Interviewer: The target is a DUF1579 domain-containing protein from a Calditrichota bacterium, possibly a single domain of it: MKNLLILLTLIPVFCFAQNKRLSIFDNLVGKTWVAEGVWQNGNPFKQEKTFEYSLDSTIVIANTLGFIDKTQTKFGKRNFGIRQYDKNSDSIRFWEFDVFGGLNTGTVLAEGKNLFYQYEYGGMQLTNMWEFVNDSIYNFKVGIRKNGRWAKLFLNTKFISSE

The starting design is a 93-residue minibinder: SEKLYKAVEKAADLFKTVDEATDVAKEVAKENNFTPDQEEKLIIIVINAKGDGEVGGKGFDSDISLDDPEIKEMVEKYLAAVEKLIKEGKLKA

Where do they meet?

Designer: On target strands and their adjoining loops. The binder's second and third helices rest against target Tyr121, Gly122 and Met124, while a glycine-rich binder loop reaches target Arg78, Asn41 and Phe154. Every structure and outcome here is computed, with no experimental test behind it.

Interviewer: Take D13M with V18G. In the binder's first helix, Asp13 forms a salt bridge with target Lys70, and in its second, Val18 rests on target Tyr121.

Designer: The pair is computed to be strongly unfavorable. The variant cannot be placed reliably, so contacts offer no explanation. Glycine may cost both nonpolar contact and helix stability.

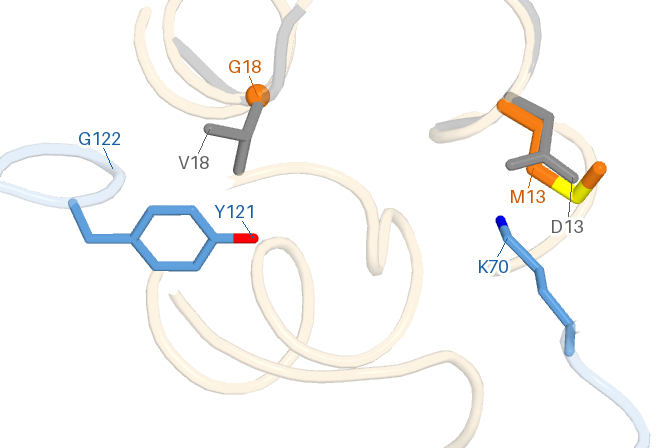
D13M and V18G overlaid on the earlier pose, with old side chains gray, new ones orange, and target Lys70, Tyr121 and Gly122 blue. Here and below, any dashes link polar atoms that lie close in one sampled model; the description keeps to bonds found in a majority of the models.

Interviewer: What about K58W and G59S in the loop? Lys58 hydrogen-bonds with target Asn41, Asn43 and Lys70, while Gly59 only grazes the surface.

Designer: Predicted affinity is essentially unchanged, and the starting design remains the incumbent. Trp58 lies against target Trp39, Tyr121, Leu126 and Phe154, and Ser59 bonds to target Gln40 and Asn41. But binder Phe60 leaves target Leu126 and Phe154, so one aromatic group may simply replace another.

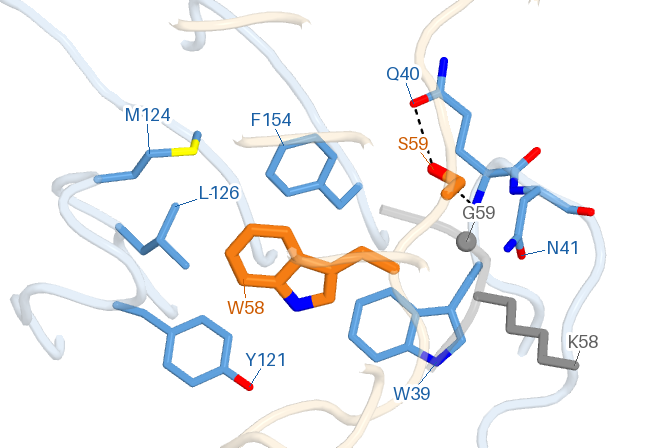
K58W and G59S near target Trp39, Gln40 and Phe154, with the old binder overlaid.

Interviewer: And K58E, reversing that lysine's charge, with D63E at a loop position lacking steady contact?

Designer: The modelled interaction gets weaker. Glu58 touches target Asn43 without the lysine's hydrogen bonds. A new backbone bond from binder Gly59 to target Asn41 apparently fails to compensate.

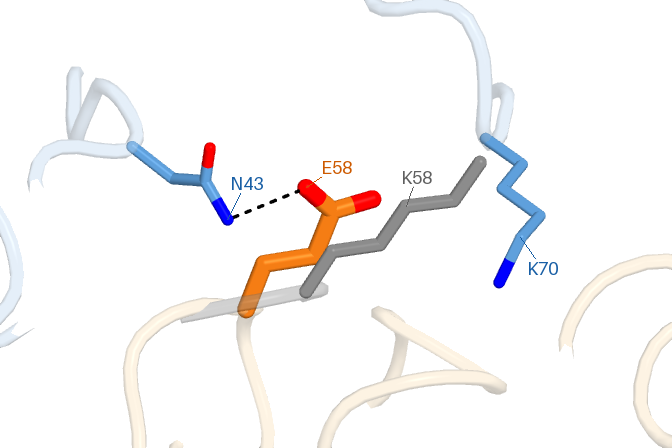
K58E beside target Asn43 and Lys70.

Interviewer: D13F replaces the partner of target Lys70, and E40D shortens a third-helix glutamate that brushes target Ile144 and Lys152. What follows?

Designer: A poorer predicted binder. Its placement is too uncertain to show which mutation is responsible.

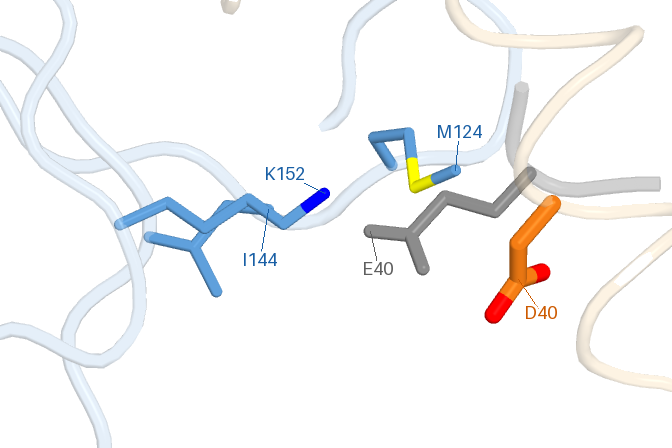
E40D near target Met124, Ile144 and Lys152.

Interviewer: How about G51T with E54K? In the loop, Gly51 skims target Lys70 and Arg78. Glu54 bonds to target Asn79, touches target Asn104 and sits near the like charge of target Glu96.

Designer: Together they are expected to reduce affinity. No dependable pose emerges to explain it. Removing a charge repulsion is evidently not enough in this combination.

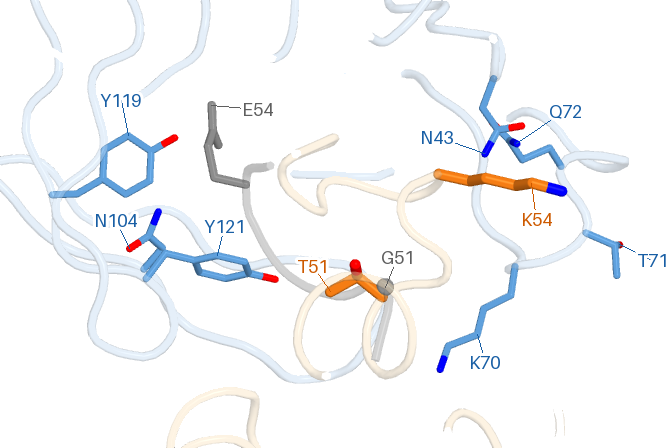
E54K and G51T overlaid on the earlier pose, near target Lys70, Asn104 and Tyr119.

Interviewer: E54G removes that same glutamate's side chain. It comes with D61S, where the loop's Asp61 pairs with target Lys152 and touches target Phe154.

Designer: This is predicted to stabilize the complex, and both mutations enter the incumbent. The Gly54 backbone bonds to target Arg78, Asp98 and Tyr121, and Ser61 meets target Gln40 and Asn41. Binder Val55 gains target Gln47, Phe140 and Val142. Less charge and more flexibility may let the loop settle, though neither mutation can be credited alone.

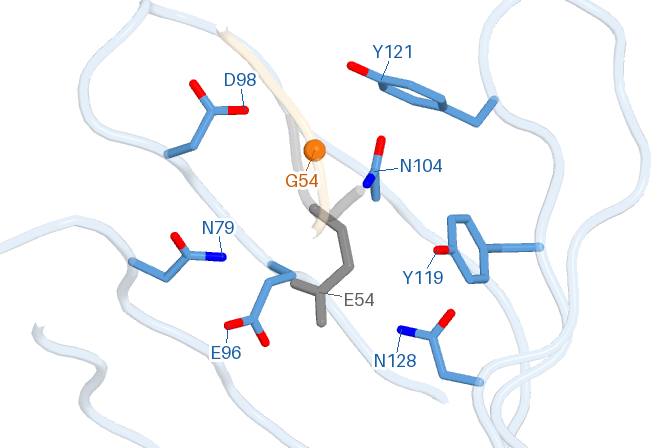
E54G among target Asn79, Glu96, Asp98 and Tyr121.

Interviewer: On that background, what do I47M and G59E do? The third helix's Ile47 covers target Tyr121 and Met124, and Gly59 lightly contacts target Trp39, Asn41 and Phe154.

Designer: The modelled interaction gets much weaker. Met47 keeps both partners and Glu59 makes little contact, but binder Gly54 loses its bonds to target Arg78 and Tyr121. A disturbed loop is a plausible cause.

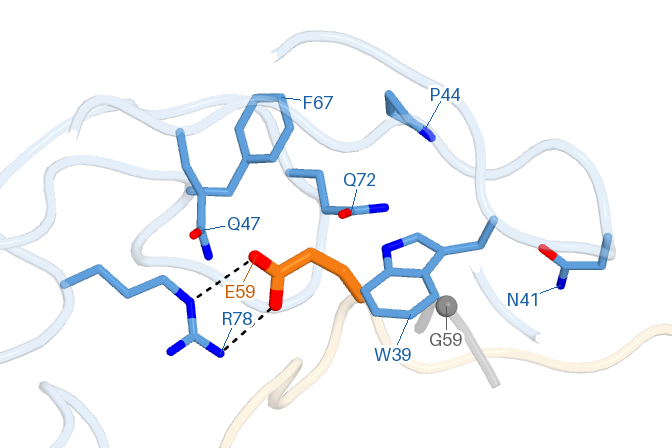
G59E near target Trp39 and Asn41.

Interviewer: Consider V18T with V55G. Val18 leans on target Tyr121. The loop's Val55 contacts target Trp39, Phe140 and Val142, and its backbone bonds to target Gln47.

Designer: That combination is computed to be unfavorable. Thr18 stays on the tyrosine and adds a hydrogen bond, while Gly55 finds no lasting partner. In this pose, the lost nonpolar contact seems to go unreplaced.

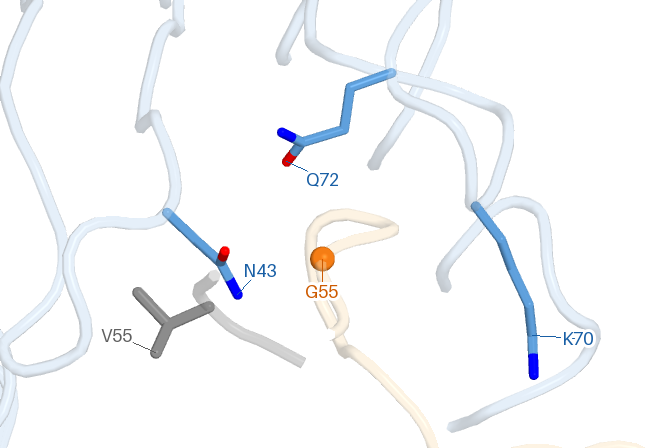
V55G with target Asn43, Lys70 and Gln72, and the old binder overlaid.

Interviewer: What of A49M and D52R? The backbone of third-helix Ala49 bonds to target Lys70. The loop's Asp52 touches target Lys70 and Phe100, with a backbone bond to target Arg78.

Designer: They are predicted to destabilize the complex. Met49 keeps its bond, but Arg52 retains only target Phe100, and binder Lys50 and Gly54 lose backbone bonds. A positive charge probably sits poorly beside the target's lysine and arginine.

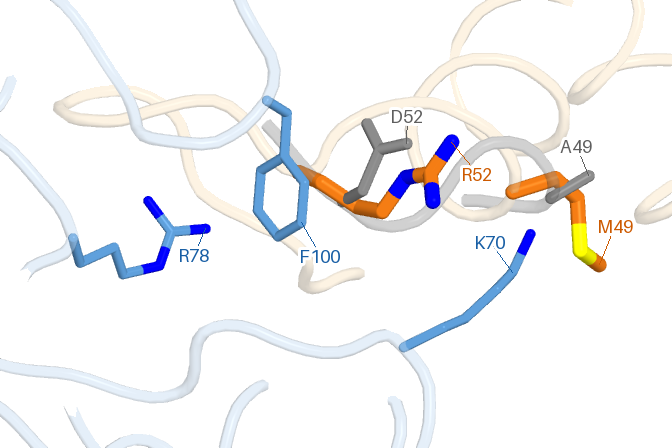
D52R and A49M beside target Lys70, Arg78 and Phe100.

Interviewer: And E40R with G51D? Binder Glu40 now rests on target Ile144, and Gly51 just reaches target Lys70.

Designer: They are expected to reduce affinity sharply. With no trustworthy pose, the cause stays open. Arginine might repel nearby target Lys152, or the loop might need glycine's flexibility at position 51.

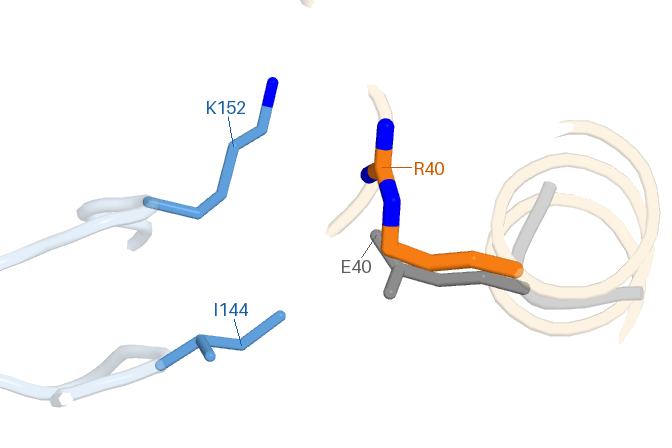
E40R beside target Ile144 and Lys152.

Interviewer: Suppose I47K comes with G54R. Ile47 contacts target Tyr121 and Met124, and the Gly54 backbone holds target Arg78, Asp98 and Tyr121.

Designer: That variant is a far poorer predicted binder. Lys47 keeps only the tyrosine, and Arg54 reaches target Trp39, Tyr119 and Tyr121. The binder shifts, its Val18 leaves target Tyr121, and its Asp19 and Thr22 release the backbone of target Gly122. Losing that helix's grip likely outweighs the new contacts.

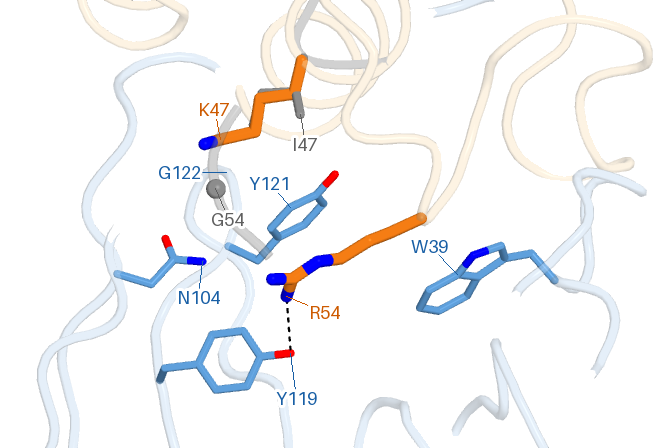
G54R and I47K near target Trp39, Tyr119 and Tyr121, with the old binder overlaid.

Interviewer: What happens with D52E and V55G? Asp52 sits by target Lys70, Arg78 and Phe100, and Val55 against target Trp39, Phe140 and Val142.

Designer: The modelled interaction gets stronger, making this the incumbent. Glu52 keeps target Arg78 and Phe100 as the pose shifts. The Gly55 backbone now bonds to target Asn41 and Asn43, binder Gly54 switches to target Trp39, and binder Ile44 gains target Phe154. V55G was unfavorable alongside V18T, so its value may depend on the loop finding this arrangement.

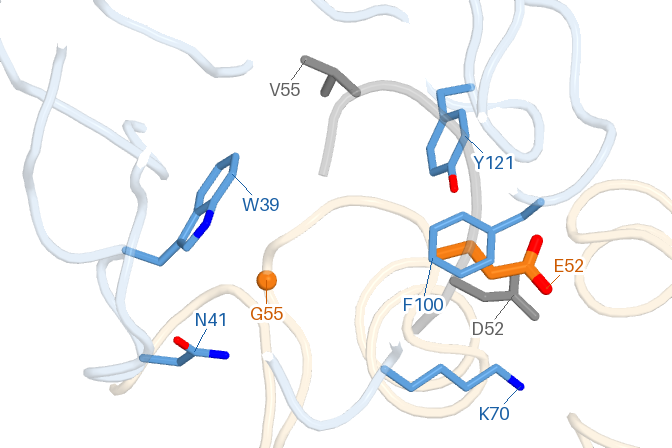
V55G and D52E near target Asn41, Lys70 and Phe100, with the old binder overlaid.

Interviewer: Then G53D and F60M, both in the loop? The Gly53 backbone bonds to target Tyr121. Phe60 contacts target Trp39 and Phe154 and shares a backbone bond with target Asn41.

Designer: The computed effect is unfavorable. Both new residues make only glancing contact, and those bonds disappear. The loop may miss glycine's freedom, the aromatic ring, or both.

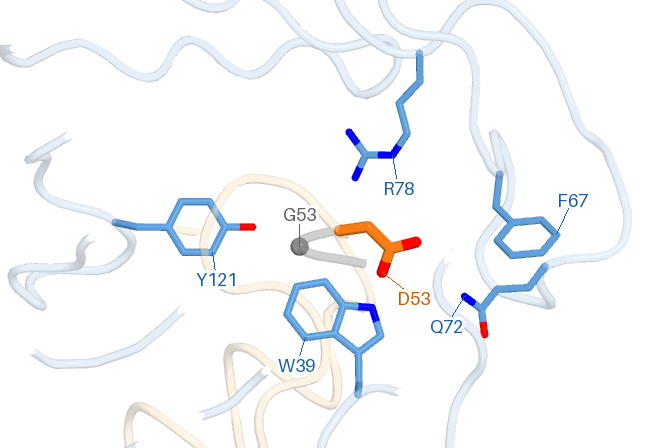
G53D among target Trp39, Phe67, Arg78 and Tyr121.

Interviewer: How do D13T and G54L fare? Asp13 still pairs with target Lys70, and Gly54 has its backbone bond to target Trp39.

Designer: They are expected to enhance affinity, and both are carried forward. Thr13 hardly reaches the lysine, so that salt bridge appears dispensable. Leu54 nestles against target Tyr121, Leu126 and Phe154, although binder Phe60 leaves that phenylalanine. Covering this hydrophobic patch is the likely gain, but the two mutations are not separated.

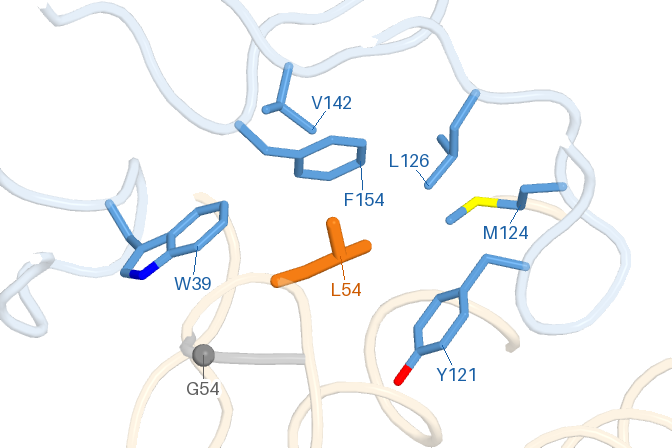
G54L among target Tyr121, Leu126 and Phe154, with the old binder overlaid.

Interviewer: Take D19N with G55P. The second helix's Asp19 bonds to the backbone of target Gly122, and Gly55 to target Asn41 and Asn43.

Designer: The pair is predicted to destabilize the complex greatly. Asn19 preserves its bond, but the pose moves and Pro55 makes only faint contacts. Proline has a constrained backbone and no amide hydrogen, which probably rules out the bonding that glycine allowed.

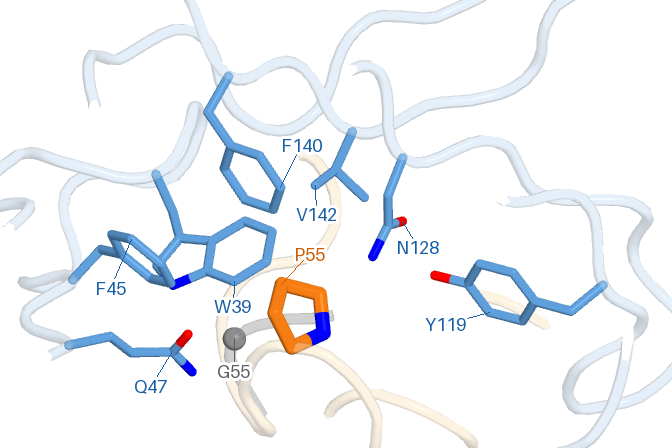
G55P near target Trp39, Phe45 and Gln47, with the old binder overlaid.

Interviewer: And V18E with K58Y? Val18 lies on target Tyr121, while Lys58 now only skirts target Asn41 and Asn43.

Designer: Predicted affinity falls steeply. Glu18 hydrogen-bonds to target Tyr121, and Tyr58 reaches target Tyr121, Leu126 and Phe154. The binder shifts, however, and its Asp19 and Thr22 lose target Gly122. Tyr58 may compete with binder Leu54 for the patch, while a charge at position 18 may unsettle the helix contact.

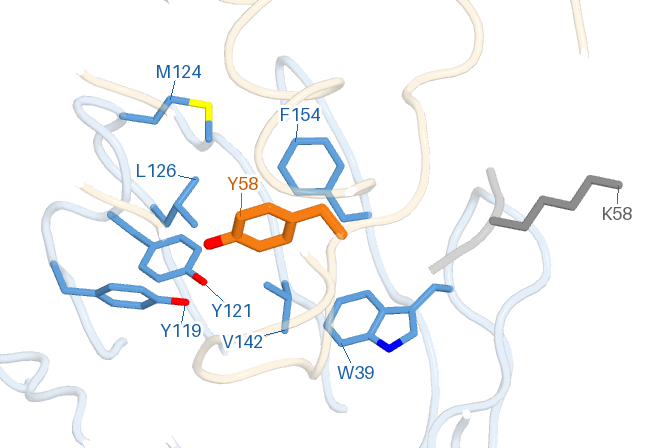
K58Y among target Tyr121, Leu126 and Phe154, with the old binder overlaid.

Interviewer: What about I44L and L54F? The third helix's Ile44 touches target Met124, Lys152 and Phe154, and Leu54 covers target Tyr121, Leu126 and Phe154.

Designer: The modelled interaction weakens. Leu44 loses target Lys152, and Phe54 trades target Tyr121 for target Trp39. Both remain hydrophobic, which suggests that shape matters too.

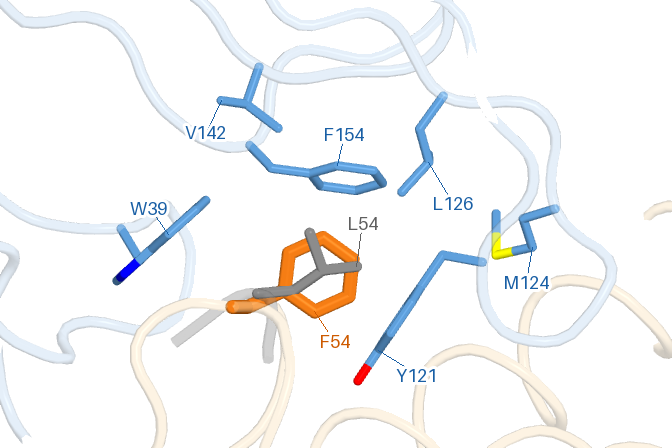
L54F among target Trp39, Tyr121, Leu126 and Phe154.

Interviewer: And E40H with L54I, changing the contact with target Ile144 and that same leucine?

Designer: This is a much poorer predicted binder. His40 moves to target Met124, Ile54 exchanges target Leu126 for target Trp39, and binder Ile44 loses target Lys152. Isoleucine's branching near the backbone may fit badly, though histidine could share the blame.

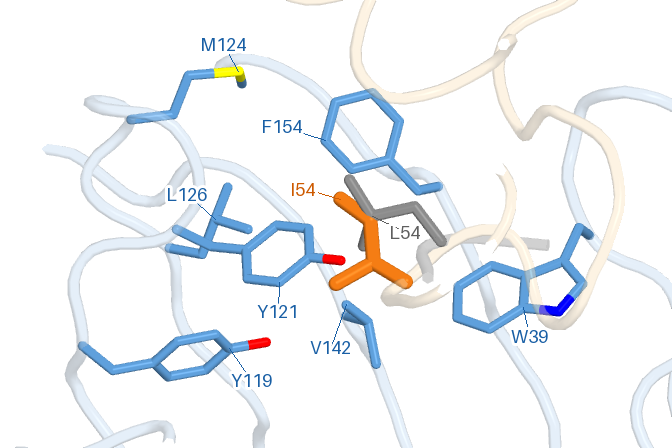
L54I among target Trp39, Tyr121, Leu126 and Phe154.

Interviewer: Which design comes out best overall?

Designer: The incumbent carrying D13T, D52E, E54L, V55G and D61S relative to the start. It is a far better predicted binder than the starting design, with a confidently modelled interface: SEKLYKAVEKAATLFKTVDEATDVAKEVAKENNFTPDQEEKLIIIVINAKGEGLGGGKGFSSDISLDDPEIKEMVEKYLAAVEKLIKEGKLKA

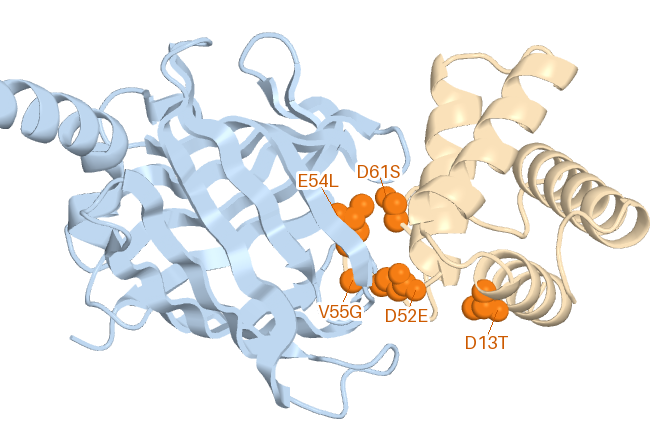
The final complex, with the target pale blue, the binder pale orange and side chains that differ from the start as orange spheres.

Interviewer: So what does this target want from a binder?

Designer: The predictions favor hydrophobic cover for target Tyr121, Met124, Leu126 and Phe154, supplied by binder Val18, Ile43, Ile44 and Ile47 on the helices and Leu54 in the loop. Alongside, binder Asp19 and Thr22 offer polar side chains to the backbone of target Gly122, and binder Glu40 rests on target Ile144.

They also favor a loop that bonds through its backbone, with binder Gly53 meeting target Tyr121, and binder Gly55 and Gly56 meeting target Asn43. Acidic groups complement the target's lysines: binder Glu52 pairs with target Lys70, and binder Asp63 with target Lys152.

Because the mutations come in pairs, warnings about single positions are inferences. Still, the predictions argue against positive charge at binder positions 47, 52 and 54, proline at 55, and replacing Val18, Glu40, Gly51 or Gly53. Leucine looks preferable to phenylalanine or isoleucine at 54, and extra loop contacts seem a poor trade when the second helix loses its hold on target Gly122.